# Side-chain swaps in a minibinder against a DUF4440 protein

The target is a DUF4440 domain-containing protein from *Silvanigrella*, and the sequence used may represent one domain of it.

Target sequence: MTENLKLIEHIKGLEERLLQPFVRCSKKELETLLAEEFIEYASSGHIFNKLEIINALLEEVEVHYKLEKFNINKMSEEIILANYVAVKNDKFYSLRTSIWKYINDKWQIIFHQGTNCSR

Starting minibinder, 76 residues: QSFTISYAEKLRLFSEFLDEVLREAGREPPGGLSQAELEDLMDALMRSPRLRREFFRYLRRRAARSGEFRERPESQ

The site combined two neighbouring patches of the target. One ran from P21 to E29, with nonpolar P21, F22 and C25 beside polar S26 and charged K27, K28 and E29. The other, L58 to E62, formed the end of a helix and the following loop. In the starting design, the binder's second helix lay along the first patch, its N-terminal loop followed the second, and its first and third helices reached both.

All structures and effects on binding described here were computed, and none was measured. Each variant was made from the best design so far and compared with it, and swaps were carried forward only when they improved on it.

## I5M, S6R, R60N and S75W

This variant underperformed the starting design by a wide margin in silico. In the binder's N-terminal loop, M5 preserved the contacts of I5, and R6, like S6, only grazed the target's E59. In the tail, W75 found new packing against the target's E40, I53 and L57. In helix 3, however, N60 gave up the salt bridge from R60 to the target's E62. That loss may have mattered, although no swap was isolated.

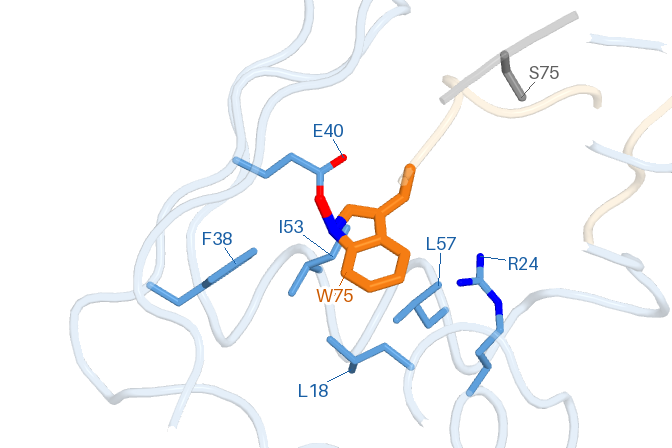
S75W near the target's E40, I53 and L57, with the old binder overlaid on the new pose, the old side chain gray, the new one orange and target residues blue. These views use one predicted model apiece and draw its polar contacts as dashes; the discussion ignores those that don't recur across predictions.

## D43M, R47H, F56Y and E74Q

Together, these swaps were predicted to destabilize the complex greatly. In binder helix 2, M43 traded a hydrogen bond to the target's S26 for broader packing, and H47 lost the salt bridge to the target's E29. The bridges from binder E39 and D40 to target K27 and K28 also disappeared. Binder Y56 still touched the target's V61 and E62, while Q74 gained hydrogen bonds to the target's S43, S44 and N116. The polar losses along helix 2 plausibly outweighed these gains in the tail.

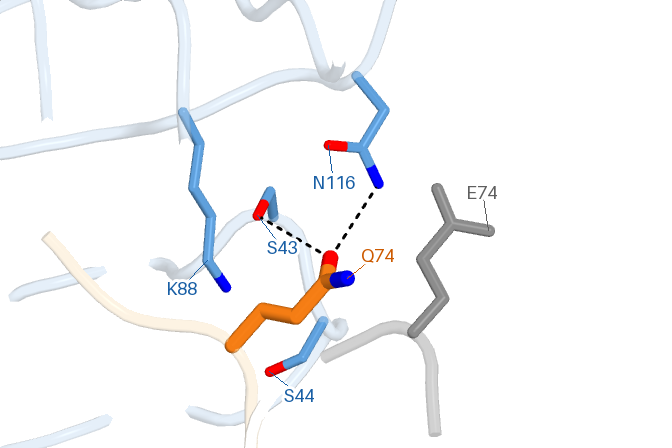
E74Q among the target's S43, S44, K88 and N116, with the old binder overlaid on the new pose.

## Y7L

Leucine at position 7, in binder helix 1, was far inferior by the score. Tyrosine had rested against the target's K27 and L58, whereas leucine merely brushed the target's E59. The salt bridge from binder E39 to K27 vanished too, suggesting that the ring helped position the lysine.

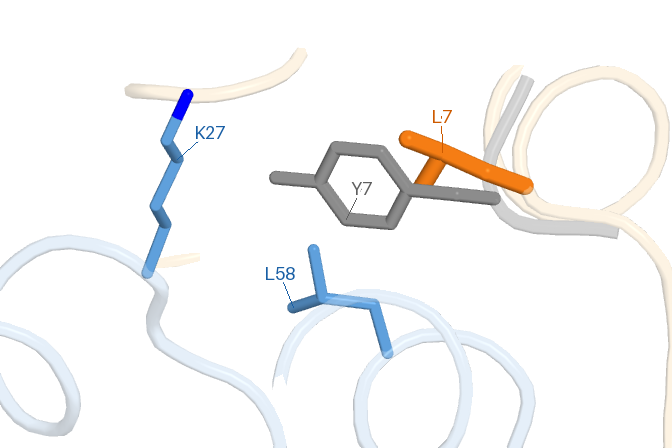
Y7L beside the target's K27 and L58.

## S2T

This swap left the score essentially unchanged and was not kept. Binder S2, in the N-terminal loop, had no steady partner, while threonine formed a hydrogen bond to the target's K88. A bond from a chain end, probably mobile and exposed to water, may be worth little.

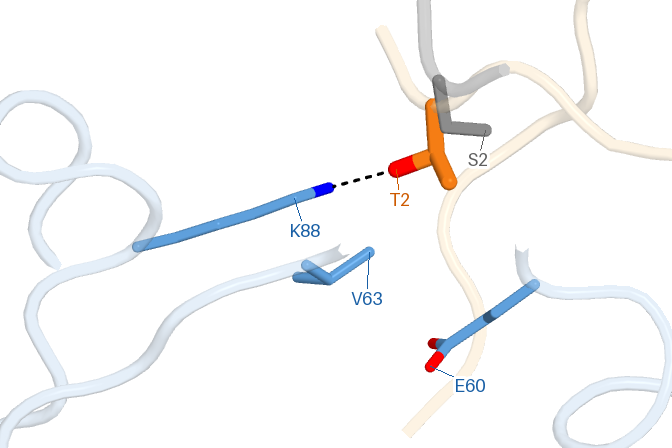
S2T with the target's E60, V63 and K88.

## Y7H

Histidine at binder position 7 heavily underperformed tyrosine in silico. The smaller ring still met the target's L58 but missed its K27, and binder E39 again lost its bridge to that lysine. Taken with Y7L, this suggested that the position needed a ring large enough to reach both residues.

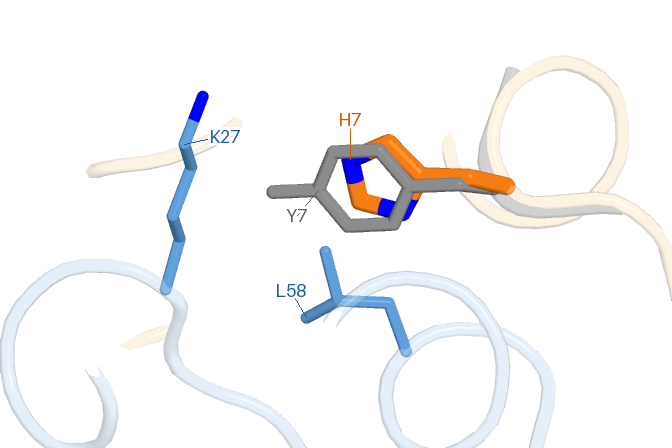
Y7H beside the target's K27 and L58.

## K10R

This conservative swap in binder helix 1 was predicted to destabilize the complex severely. Lysine had donated hydrogen bonds to the backbone of the target's L58 and E60; with arginine, the binder could not be placed reliably. The charge was unchanged, so the likely problem was shape: a compact amino group can fit among backbone carbonyls where a broad, flat guanidinium group may not.

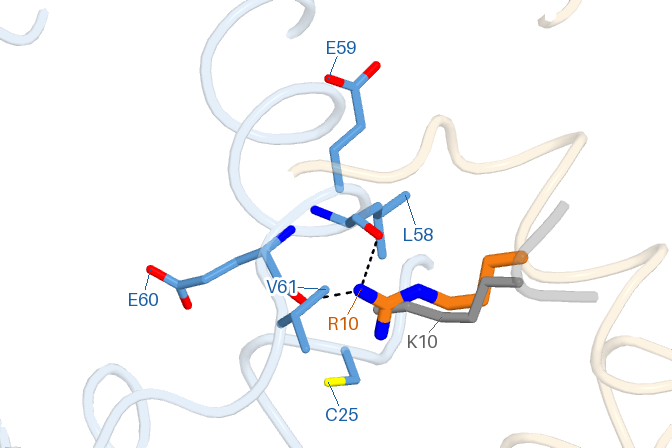
K10R near the target's C25 and L58 to V61.

## I5L, K10R, E39R and D43E

The variant was greatly inferior by the score. It had no trustworthy pose from which to read contacts. K10R had done as much alone, so little could be learned about the other swaps, although E39R put a positive charge where the binder had paired with the target's positive K27.

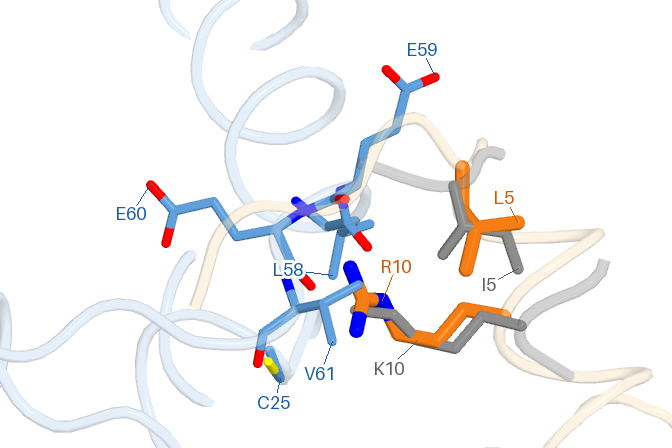
K10R and I5L near the target's C25 and L58 to V61, with the variant overlaid on the earlier pose.

## L59I

Isoleucine performed about as well as leucine in silico and was not adopted. Both reached from binder helix 3 to the target's V61. This hydrophobic contact apparently tolerated a change in branching at constant size.

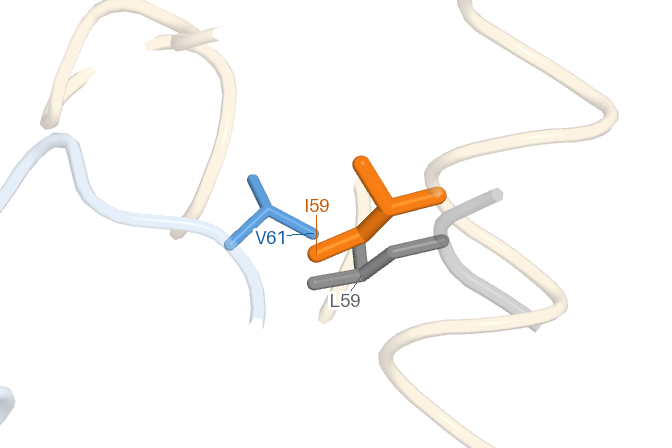
L59I next to the target's V61.

## D43S

A large destabilization was predicted for this swap in binder helix 2. Aspartate had lain against the target's S26 and hydrogen-bonded to it, whereas serine bonded to the backbone of the target's F22. Binder M46 gained contact with the target's P21, but binder R47 lost its bridge to the target's E29. Aspartate may therefore have kept the helix aligned for its neighbours' interactions.

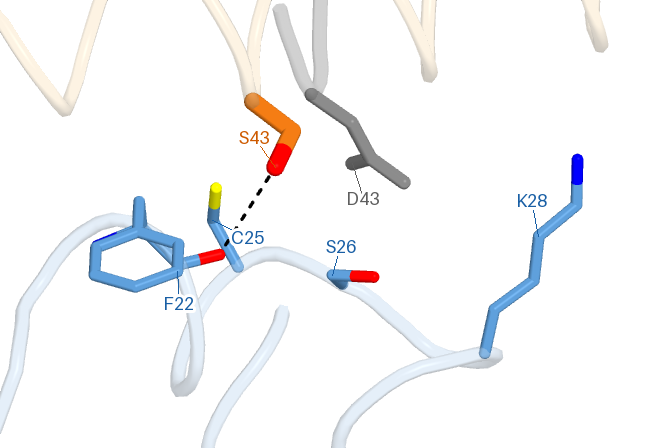
D43S with the target's F22, C25, S26 and K28.

## R52Q

This variant outperformed the starting design in silico and became the best design so far. In binder helix 3, glutamine touched the target's P21 just as arginine had. The gains came nearby: binder M46 now reached P21, and binder F56 reached both P21 and the target's C25. A shorter, neutral side chain perhaps let the helices settle closer to this nonpolar patch.

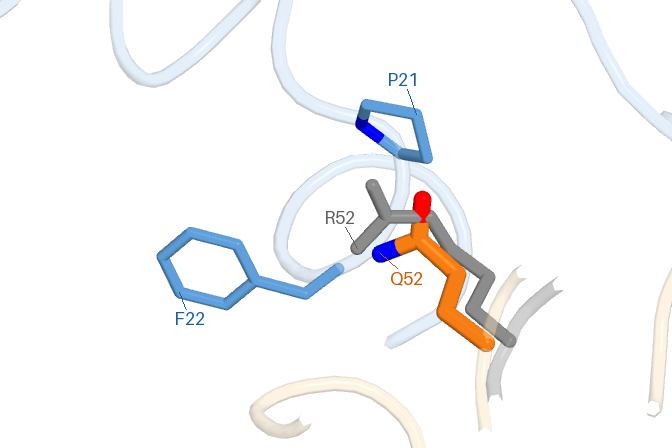
R52Q beside the target's P21 and F22.

## R47E, L59A, R60N and Q76A

These swaps made the variant far inferior, by the score, to the R52Q design. Its placement on the target was too uncertain to interpret. Binder R47 and R60 had formed salt bridges to the target's E29 and E62, which neither replacement could reproduce, and L59A shortened a side chain that met the target's V61. The terminal Q76 had been making only faint contact. Several causes were possible, and none was isolated.

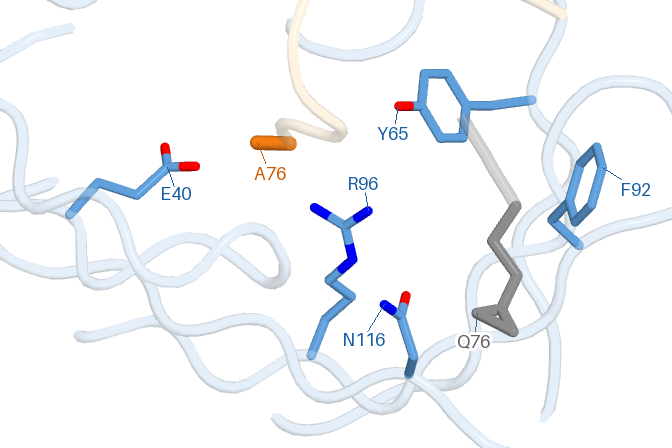
Q76A near the target's E40, Y65, F92, R96 and N116, with the variant overlaid on the earlier pose.

## Q76L

Leucine at the binder's C-terminus was predicted to stabilize the complex, and it joined Q52 in the best design so far. Glutamine had only skimmed the target's F92 and N116. Leucine instead nestled against the target's I53 and H112, with its backbone hydrogen-bonded to the target's R24 and E40. Binder P73, E74 and S75 gained contacts with the target's H46, S44 and F48, respectively. A hydrophobic end seemed to anchor the whole tail.

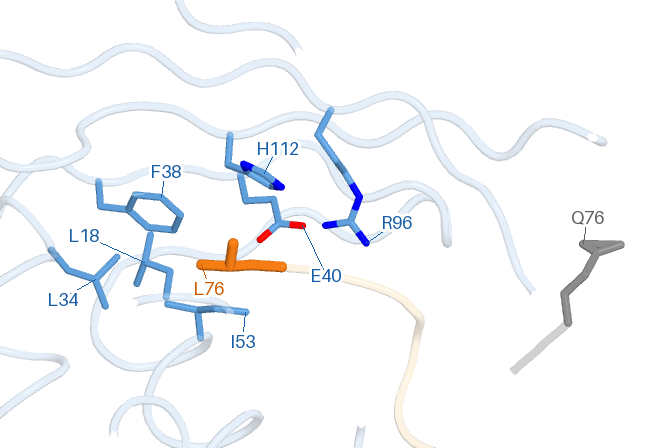
Q76L among the target's L18, F38, E40, I53 and H112, with the old binder overlaid on the new pose.

## D43E

Lengthening this binder acid by one carbon gave a variant that underperformed in silico. Glutamate still touched the target's S26 but lost the hydrogen bond and came close to the like-charged E29 of the target. Binder Y7 and E39 lost packing with the target's K27, and binder D40 lost its bridge to the target's K28. New contacts from binder Y7, F69 and S75 apparently did not compensate. Like methionine and serine, glutamate failed to reproduce the bond to S26.

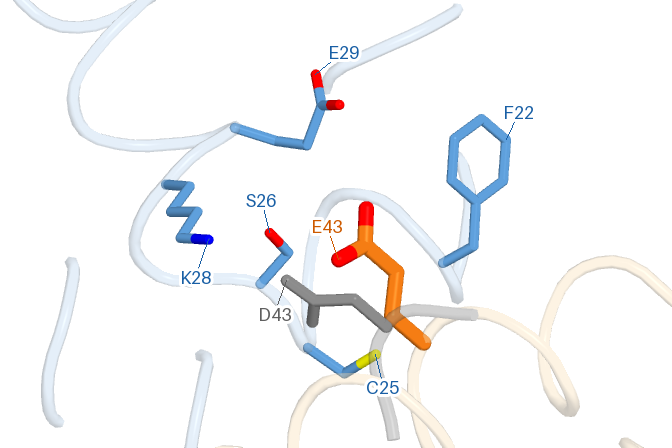
D43E with the target's F22, C25, S26, K28 and E29.

## I5F

Phenylalanine in the binder's N-terminal loop was inferior to isoleucine by the score. Both made a backbone-to-backbone hydrogen bond with the target's E59 and leaned against its V61, so the contacts did not explain the decline.

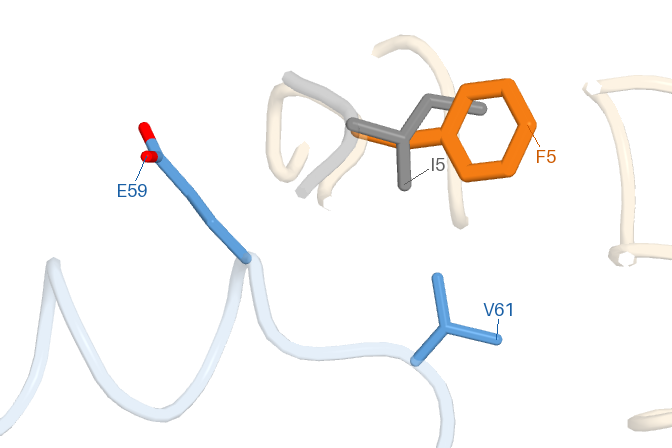
I5F beside the target's E59 and V61.

## R53S

No appreciable change in stability was predicted, and R53 was retained. Neither side chain at this position in binder helix 3 made lasting contact with the target, which probably explained the indifference.

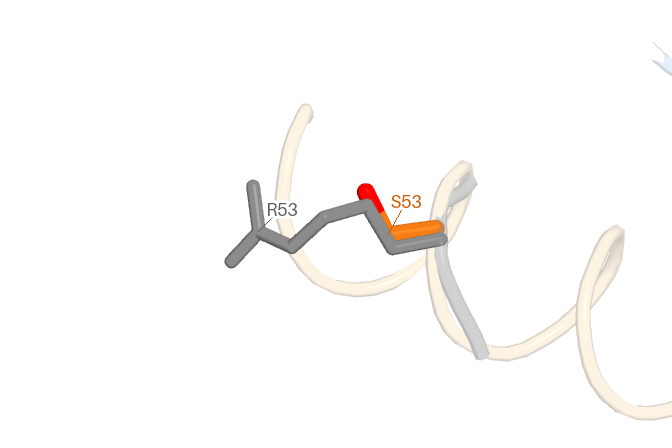
R53S, with no target residue close enough to be drawn.

## F56N

This swap in binder helix 3 was predicted to destabilize the complex. Phenylalanine had spanned the target's P21, C25, V61 and E62, while asparagine reached only E62. The small polar amide was presumably a poor cover for a largely nonpolar surface.

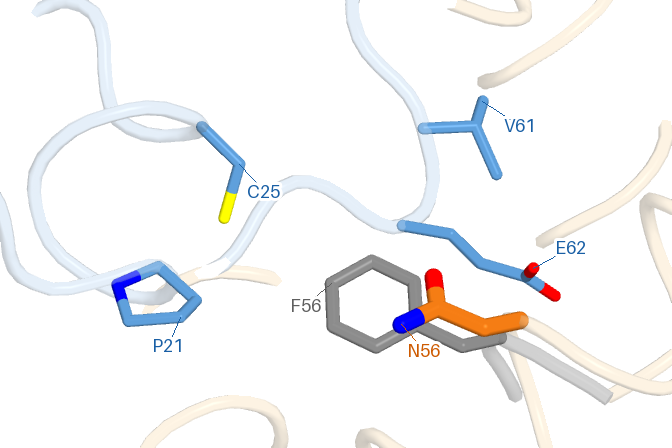
F56N with the target's P21, C25, V61 and E62.

## Y7L, Q35Y, D40Q and L59D

In silico, this variant fell far short of the best design so far. No dependable pose emerged. Y7L had already been very costly alone. In addition, D40Q removed the binder charge paired with the target's K28, and L59D put an acid where leucine had met the target's nonpolar V61. Binder Q35 had been only marginally in touch with the target's K27. The individual costs could not be separated.

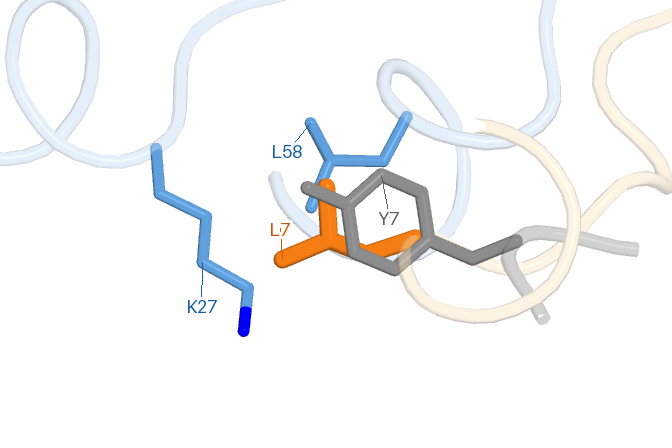
Y7L near the target's K27 and L58, with the variant overlaid on the earlier pose.

## F3Y, T4S, F56Y and P73E

This variant was superior by the score, and all its swaps were kept. Binder Y3 preserved packing against the target's V61 and added a backbone-to-backbone hydrogen bond with it, while S4 stayed against the target's E59. In the tail, E73 hydrogen-bonded to the target's H46, which proline had only touched. Binder Y56 kept the target's V61 and E62 but lost its P21 and C25. Elsewhere, binder Y7 gained a backbone hydrogen bond to E59, F69 met V61, and E74 settled against the target's S44.

The added hydrogen bonds may have driven the gain, but no single swap could be credited. F56Y, in particular, had also appeared in a variant that scored much worse.

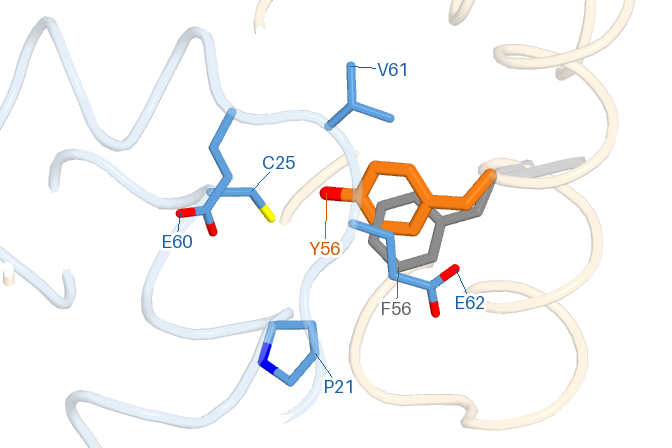
F56Y with the target's P21, C25, E60, V61 and E62.

## What the predictions favor against this target

The best design overall carried F3Y, T4S, R52Q, F56Y, P73E and Q76L. It was far superior to the starting design by the score, and its interface was predicted with confidence.

Final sequence: QSYSISYAEKLRLFSEFLDEVLREAGREPPGGLSQAELEDLMDALMRSPRLQREFYRYLRRRAARSGEFREREESL

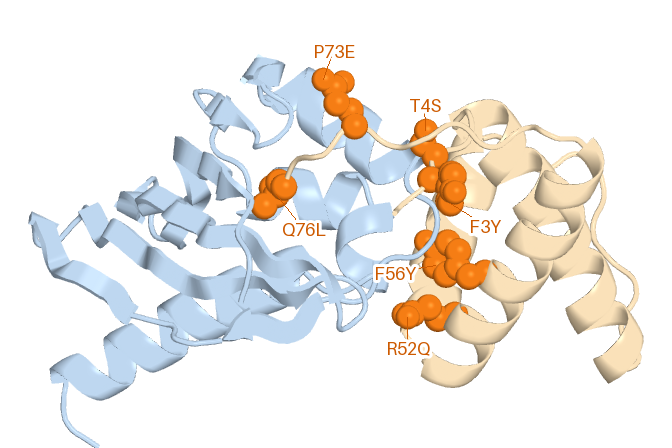
The final complex, with the target pale blue, the binder pale orange and the side chains that differ from the start shown as orange spheres.

At the target's L58 to E62 segment, the predictions favored lysine at binder position 10 to bond with the backbone, and tyrosine at 7 to span the target's L58 and K27. The binder's N-terminal loop paired backbones with this segment, with isoleucine preferred to phenylalanine at 5. Around the target's V61, an aromatic ring suited binder position 56, and either leucine or isoleucine suited 59.

At the target's P21 to E29 patch, they favored aspartate at binder position 43 to bond with the target's S26, and neutral glutamine over arginine at 52. Binder M46 covered the target's F22 and C25. Salt bridges from binder E39, R47 and R60 to target K27, E29 and E62 persisted in the final model, though these positions were never changed singly. In the tail, leucine at 76 was favored, lying against the target's L18, I53 and H112.

The predictions argued against smaller side chains at binder positions 7 and 56, arginine at 10, and lengthening or shortening the aspartate at 43. Even swaps that preserved charge scored poorly where a precise hydrogen bond was at stake.